# Designing a minibinder against the PilZ domain of YcgR 1

The target was the PilZ domain of flagellar brake protein YcgR 1 from Dechloromonas aromatica.

Target sequence: QRREFFRLESSSAHPILCRIAMEAPEGTLKTFEWNVADISGGGLSLNAPTSLINDCQRDALFKNSRLDIPGEGVLLVNLRVRKTSEFSAENGQHYLRVGCEFVELPGSRLAMIERYIA

Starting binder: DDKEAIIEWDKYIFERELDRYKDKLKLTAKEKAKLVKEFKKVLEDSDIDEIDKNAKKLIEEFKKIIKKQ

Computed backbone of the complex, before any changes:
């Protein structure tokens, strides 16, 4: 049995971007492009607006999210929210840190992520 | 590769838009598949850096057609 024992912090110069599609309350489909704060073989965390706290609750599922990984390429992943925390920046701005696990990630996609981390 | 993944993402978005309007449009499964195939072909013919832009443009044109109903 193997555990993830470290996460790689995302670089601000070459960020990993994650696109997520959500259905807005008025029935329209909206897409969001969020920075990935950290990534591992088991999951990632996202920086999201606090206005979306109800959409980012534990066990929320972000199907077919798109990761643009610098130097490795583009892949689709399913994400399940495991933990969402709210933080205040020094300037008084609030954000969410949305911790997600990968759901049933195919080995070829996992290999892309592990190459980036190595 | 990257082009294939980008097209698959934009195709997924288009499929969700079609599903949201399926009852209003009275689409059969065959008609939906034809629209998705045509959408995908436009993206396959696009330069990789234009795919997302072209997909968004097609989806907005589709929504304008629906609103005229």
């Amino acid at each position: 049995q193997r555990r993830e024992f470290f996460r790689l912090e995302s670089s601000s110069a070459h960020p990993i971007l994650c696109r997520i599609a959500m259905e807005a309350p008025e029935g329209t489909l909206k897409t969001f492009e969020w920075n990935v704060a950290d990534i591992s073989g088991g999951g990632l965390s996202l920086n999201a607006p606090t206005s979306l706290i109800n959409d980012c609750q534990r066990d929320a599922l972000f199907k077919n999210s798109r990761l643009d990984i610098p130097g490795e390429g583009v892949l689709l992943v399913n994400l399940r929210v495991r933990k969402t925390s709210e933080f205040s920046a020094e300037n008084g701005q609030h954000y969410l840190r949305v911790g997600c696990e990968f759901v049933e990630l195919p080995g070829s996609r996992l290999a892309m992520i592990e190459r980036y981390i190595a | 590769d990257d082009k294939e993944a980008i097209i698959e993402w934009d195709k997924y978005i288009f499929e969700r838009e079609l599903d949201r309007y399926k009852d209003k449009l009275k689409l059969t499964a065959k008609e939906k598949a034809k629209l998705v195939k045509e959408f995908k072909k436009v993206l396959e013919d696009s330069d990789i850096d234009e795919i997302d832009k072209n997909a968004k443009k097609l989806i907005e044109e589709f929504k304008k057609i629906i609103k005229k109903q």

Every structure and every effect on binding described here was predicted by computation, not measured.

1. The first candidate combined I6->W and W9->F in binder helix 1, and computed binding fell far below that of the starting design, which remained the reference. Binder I6 had rested against target R66 and V74, and binder W9 against target R19, T31, R66 and L76. After the replacements, the binder could not be placed reliably. A bulky tryptophan may not have fitted the space that isoleucine occupied, but this pair alone could not show which replacement was responsible.

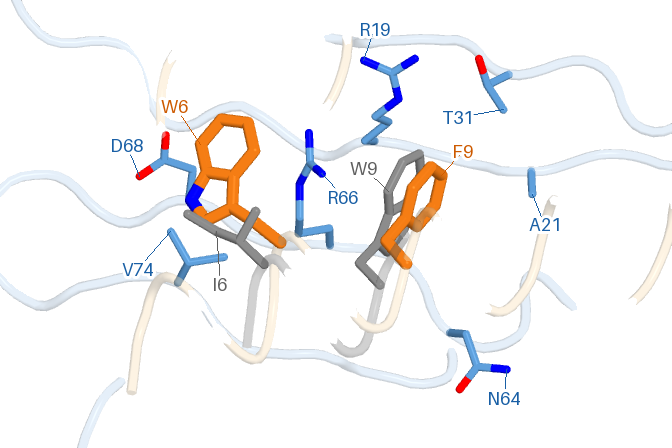
Binder replacements W9->F and I6->W, with old side chains in gray, new ones in orange, and target residues including R19, R66 and V74 in blue. Throughout, dashed lines are the polar contacts of just the one model drawn; the text follows the consensus of the predictions, so the two can differ.

2. E17->K in helix 1 and A55->V in helix 3 were together predicted to weaken binding and were dropped. Binder E17 had leaned on target L29, which the lysine only grazed, while binder position 55 had no lasting contact in either form. Elsewhere, binder R20 gained a hydrogen bond to target T28, but binder D52 lost its salt bridge to target R66. The lost packing and charge pairing plausibly outweighed the new bond.

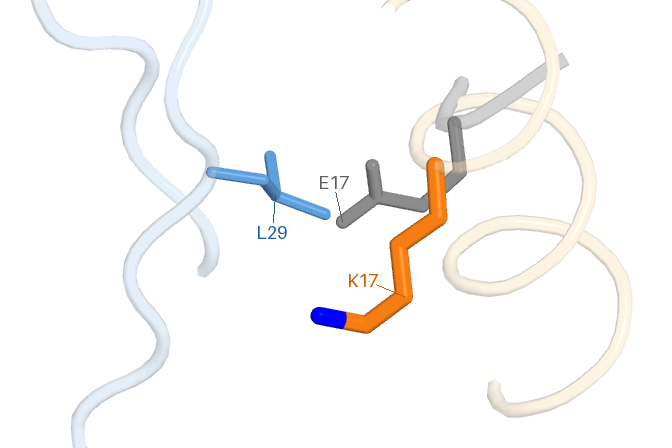
Binder replacement E17->K beside target L29.

3. Making D10->Y and Y21->N in helix 1, E31->D in helix 2 and K56->E in helix 3 gave a slight predicted gain, and this candidate became the reference. None of the original residues had touched the target consistently. Now binder Y10 formed a hydrogen bond with target R19 and binder E56 formed a salt bridge with it, while binder N21 and D31 stayed unengaged. Turning a positive charge into a negative one near an arginine made chemical sense, although its share of the gain was not isolated.

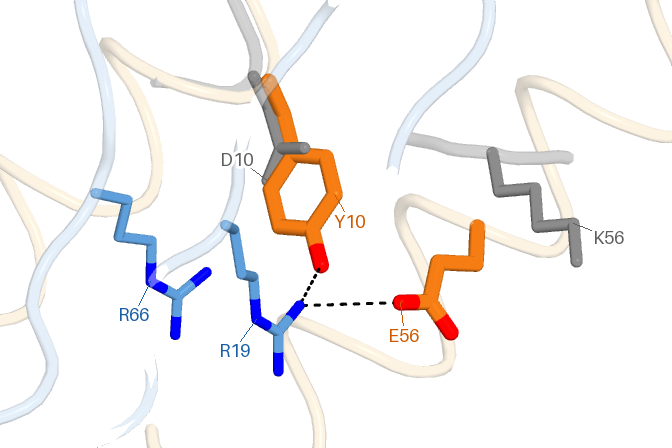
Binder replacements D10->Y and K56->E with target R19 and R66.

4. The single replacement I13->G in helix 1 was predicted to destabilize the complex severely, so the reference stood. Binder I13 had made hydrophobic contact with target L29, and the glycine variant had no dependable binding geometry. Glycine removes the side chain and also makes a helix more flexible, so either effect could have contributed.

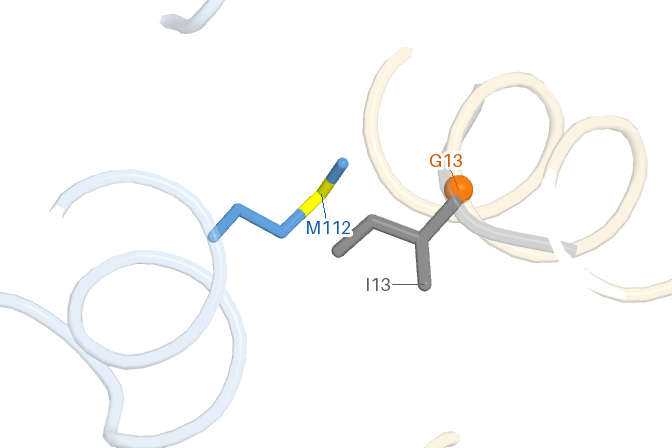
Binder replacement I13->G with target M112, the old binder laid onto the new pose.

5. With R16->G in helix 1 and K63->D in helix 3, computed binding stayed about level, and neither replacement was kept. Binder position 16 lost its contact with target L29, while binder position 63 exchanged a faint touch on that leucine for a salt bridge to target R2. Binder E17 also paired with target R2, and target R3 gained a salt bridge from binder E56 and a contact from binder E60. These interactions with the target's basic N-terminal residues may have offset the missing arginine.

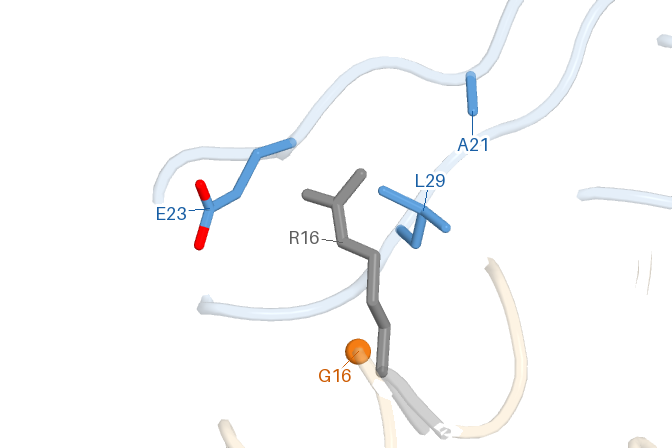
Binder replacement R16->G with target A21, E23 and L29.

6. A candidate carrying W9->F, Y12->D and R16->I in helix 1 and E44->S in helix 2 was inferior by the score and was set aside. Binder F9 kept the tryptophan's contacts with target R19 and R66, and met target T31 and L76 in place of N64. Binder D12 only brushed target N64, where the tyrosine had rested. Binder I16 still reached target L29, binder E17 picked up target T28, and binder position 44 remained unengaged. Target R19 lost its bonds to both binder Y10 and E56, a possible cause of the decline that could not be traced to any one replacement.

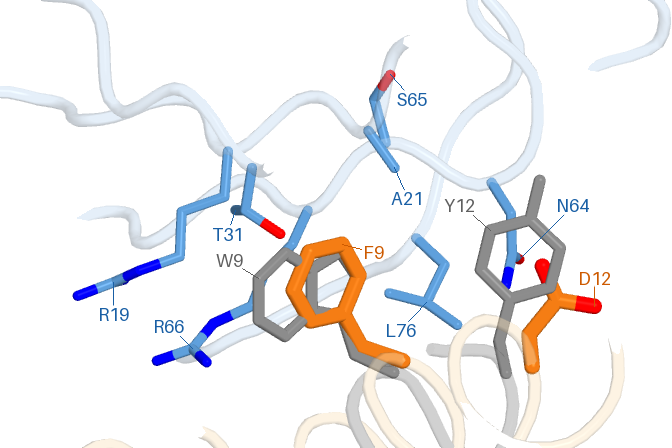
Binder replacements W9->F and Y12->D among target residues including R19, N64, R66 and L76.

7. D2->E and R20->E, both in helix 1, produced a slight predicted loss and were not retained. Binder E2 still lay against target G73 and V74 but lacked the shorter aspartate's hydrogen bond to the V74 backbone. Binder E20 stayed on target G27 and T28, with its backbone hydrogen bond shifted from G27 to T28. The salt bridge between binder D52 and target R19 also disappeared. The small cost was consistent with packing surviving while some polar interactions did not.

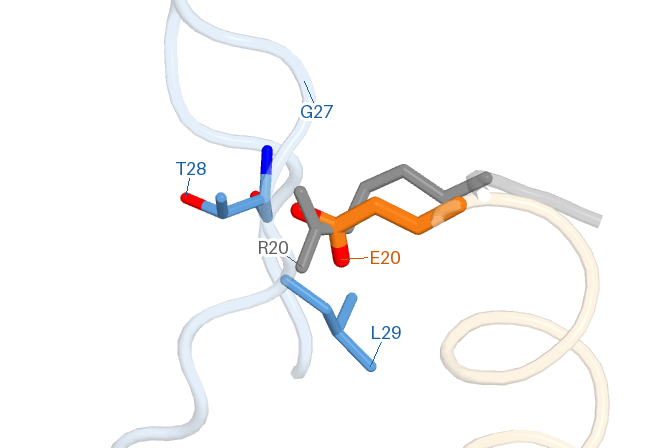
Binder replacement R20->E beside target G27, T28 and L29.

8. Pairing D2->E with W9->F in helix 1 left predicted binding essentially unchanged, and the reference stayed. Binder E2 touched target V74 but gave up the backbone hydrogen bond and the contact with target G73. Binder F9 held on to target R19 and R66 and traded target N64 for L76, which binder E8 stopped contacting. The smaller ring appeared able to do much of the tryptophan's job, though opposing effects of the two replacements might have cancelled.

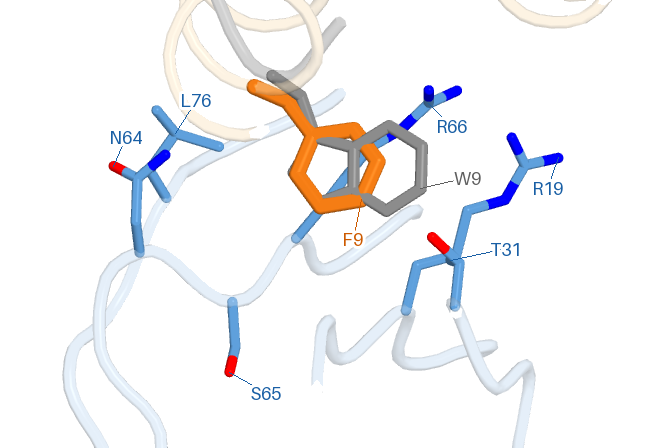
Binder replacement W9->F with target residues including R19, N64, R66 and L76.

9. Computed binding went down sharply with D2->W in helix 1 and D52->Q in helix 3, and both were discarded. Binder D2 had sat against target G73 and V74 and bonded to the V74 backbone, while binder D52 had formed salt bridges with target R19 and R66. The candidate yielded no trustworthy arrangement of the complex. A tryptophan side chain cannot accept a hydrogen bond as aspartate does, and neutral glutamine cannot form salt bridges, so either replacement could have done the damage.

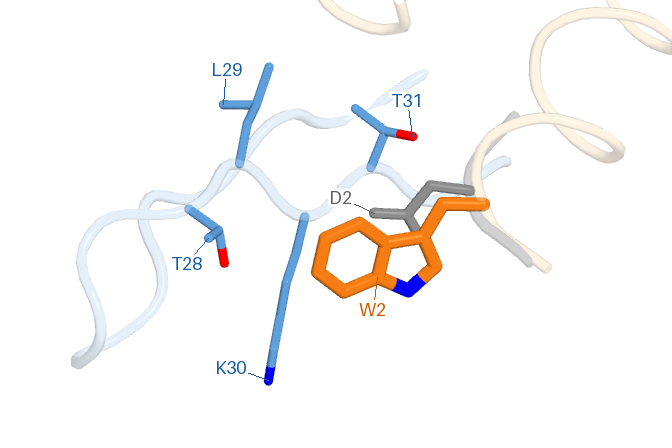
Binder replacement D2->W with target T28, L29, K30 and T31, the old binder laid onto the new pose.

10. E17->L and R20->K in helix 1 were predicted to strengthen binding, making this candidate the reference. Binder E17 had only skimmed target L29, whereas the leucine settled against target T28. Binder K20 stayed beside target G27, gave up the arginine's backbone bond there and its contact with target T28, and formed a salt bridge with target E23. Binder N21 now touched target G27 and supplied the backbone hydrogen bond. Added packing and a new charge pair probably helped, but their contributions were not separated.

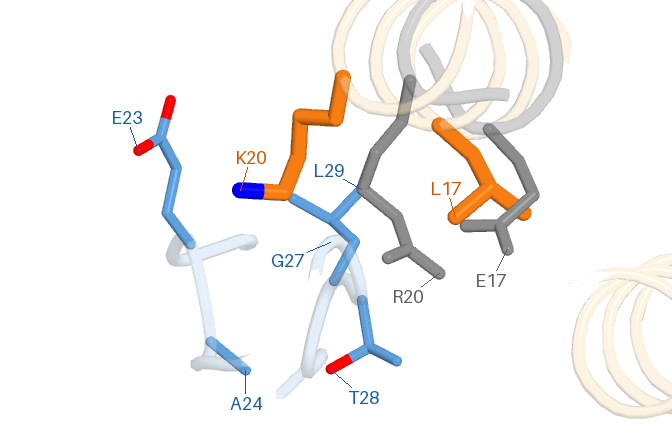
Binder replacements R20->K and E17->L with target E23, A24, G27, T28 and L29.

11. On its own, W9->S in helix 1 brought a large predicted loss and was rejected. Binder W9 had spanned target R19, I20, N64 and R66, and with serine the binder's position became uncertain. An aromatic ring offers a broad face for long arginine side chains to lie against, which a small polar residue presumably could not replace.

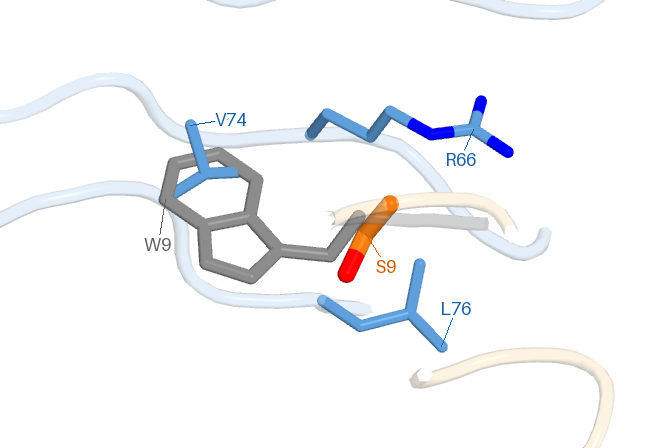
Binder replacement W9->S with target R66, V74 and L76, the old binder laid onto the new pose.

12. The candidate with Y12->D in helix 1 and K63->L in helix 3 was superior by the score and took over as the reference. Binder D12 preserved the tyrosine's contact with target N64. Binder position 63 exchanged a hydrogen bond to the backbone of target L29 for packing against target T28. Binder I13 gained target A21 and binder L17 gained target L29, although binder K20 sat less closely against target E23. A more continuous nonpolar patch was a reasonable explanation, though neither replacement was tested alone.

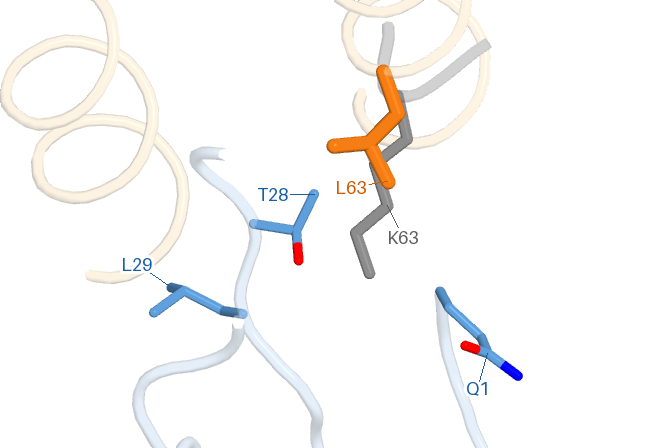
Binder replacement K63->L with target Q1, T28 and L29.

13. L17->T in helix 1 plus L63->Y in helix 3 made no clear difference to computed binding, so both leucines stayed. Binder L17 had covered target T28 and L29, but the threonine made only glancing contact with target G27 and L29. Binder Y63 kept target T28 and added a hydrogen bond to the target L29 backbone. Binder K20 shifted its packing from target T28 to E23, binder Y10 lost its bond to target R19, and binder R16 lost its salt bridge to target E23. The tyrosine may have compensated for these losses.

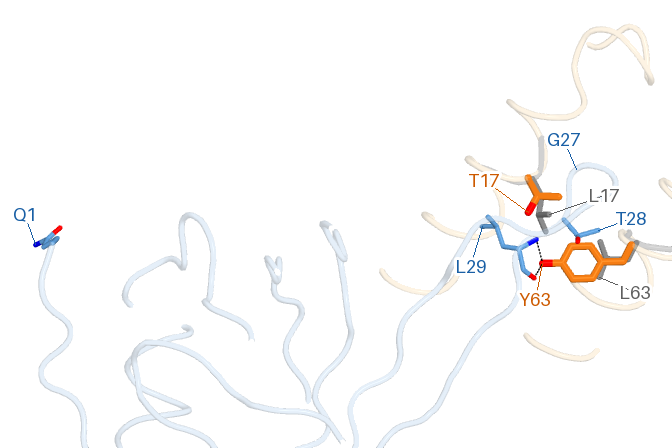
Binder replacements L17->T and L63->Y with target Q1, G27, T28 and L29.

14. W9->F, made alone in helix 1, was predicted to stabilize the complex slightly and was carried into the reference. Binder F9 contacted target R19, R66 and L76 as the tryptophan had, but could not make its hydrogen bond to the target N64 backbone. Binder Y10 also lost its bond to target R19, and binder K20 its contact with target T28, so the contacts did not explain the gain. The result suggested that the accompanying replacements drove the losses in candidates 1 and 6, although the background sequences differed.

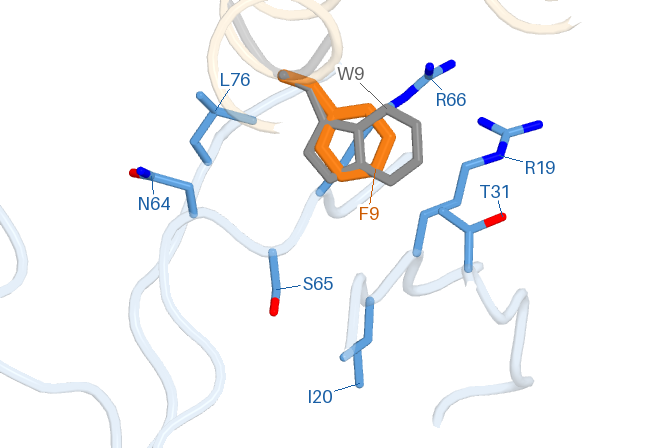
Binder replacement W9->F amid target residues including R19, N64, R66 and L76.

15. Computed binding went down with L17->A in helix 1, and the leucine was kept. It had nestled against target T28 and L29, whereas alanine scarcely reached L29. Neighboring interactions went too: binder K20 left target G27, binder N21 lost its backbone bond there, and binder L63 left target T28. New hydrogen bonds from binder Y10 to target R19 and from binder E56 to target T31 did not make up the difference. The leucine's bulk seemed to help seat this whole end of the interface.

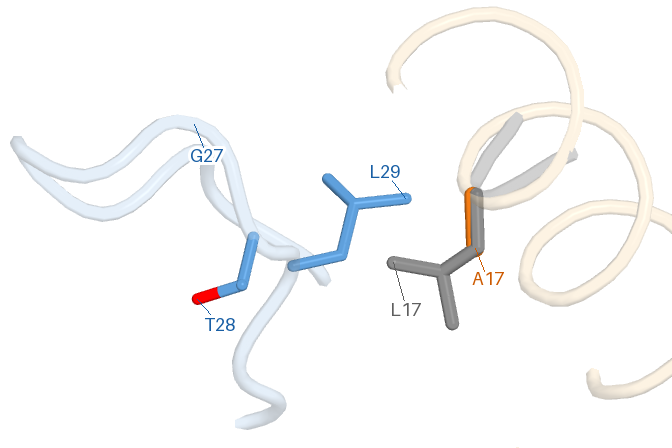
Binder replacement L17->A beside target G27, T28 and L29.

16. F9->Y and K20->L in helix 1 were roughly neutral for predicted binding, and the reference was unchanged. Binder Y9 met target R19, R66 and L76 just as phenylalanine had. Binder L20 still touched target E23 and G27 but could not form the lysine's salt bridge, and binder R16 lost contact with target L29. Meanwhile, target R19 regained a hydrogen bond from binder Y10 and a salt bridge from binder E56, which may have balanced those losses.

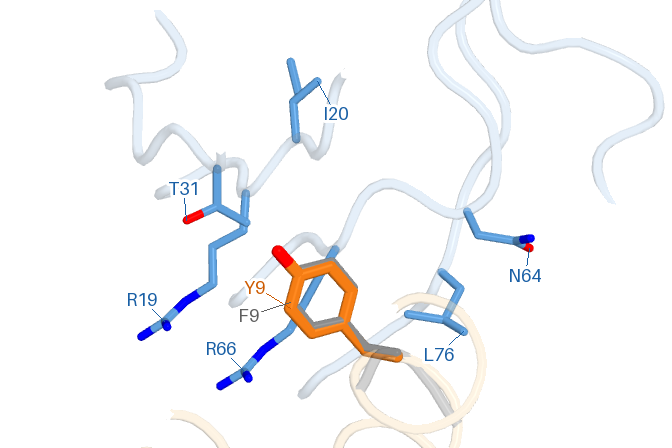
Binder replacement F9->Y with target residues including R19, R66 and L76.

The best design overall was candidate 14, which was far superior to the start by the score and had a confidently predicted interface. It carried W9->F, D10->Y, Y12->D, E17->L, R20->K, Y21->N, E31->D, K56->E and K63->L.

Final binder: DDKEAIIEFYKDIFERLLDKNKDKLKLTAKDKAKLVKEFKKVLEDSDIDEIDKNAEKLIEEFLKIIKKQ

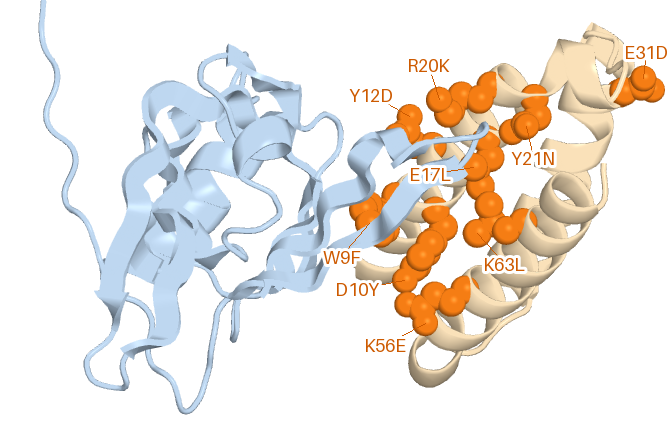
The whole final complex, with the target in pale blue, the binder in pale orange and the side chains that differ from the start as orange spheres.

Overall, the predictions favored a binder that laid helix 1 across the target's strands, with support from helix 3. The clearest preferences came from single replacements. Binder position 9 called for an aromatic ring against target R19, R66 and L76, with phenylalanine slightly ahead of tryptophan, and tyrosine tolerated as part of a pair. Binder I13 and L17 supplied substantial aliphatic side chains over target A21, T28 and L29. Serine at binder position 9 and glycine at 13 brought large predicted losses, and alanine at 17 a clear one, although threonine at 17 was tolerated alongside tyrosine at 63.

The remaining preferences rested on combined replacements and modelled contacts, so they were less certain. At one end, the favored design kept binder D2 bonded to the target V74 backbone, with binder A5 and I6 against that valine. In the middle, acidic binder D52 faced target R19 and R66, and binder D12 bonded to target N64. At the other end, binder L63 lay on target T28, binder N21 bonded to the target G27 backbone, and binder R16 and K20 paired with target E23, though each of those two basic residues was replaced in some combination at no net cost. Besides stripping down the central side chains, the changes the predictions most disfavored were the pairs that put tryptophan at binder position 6, or put it at position 2 while removing the charge at 52.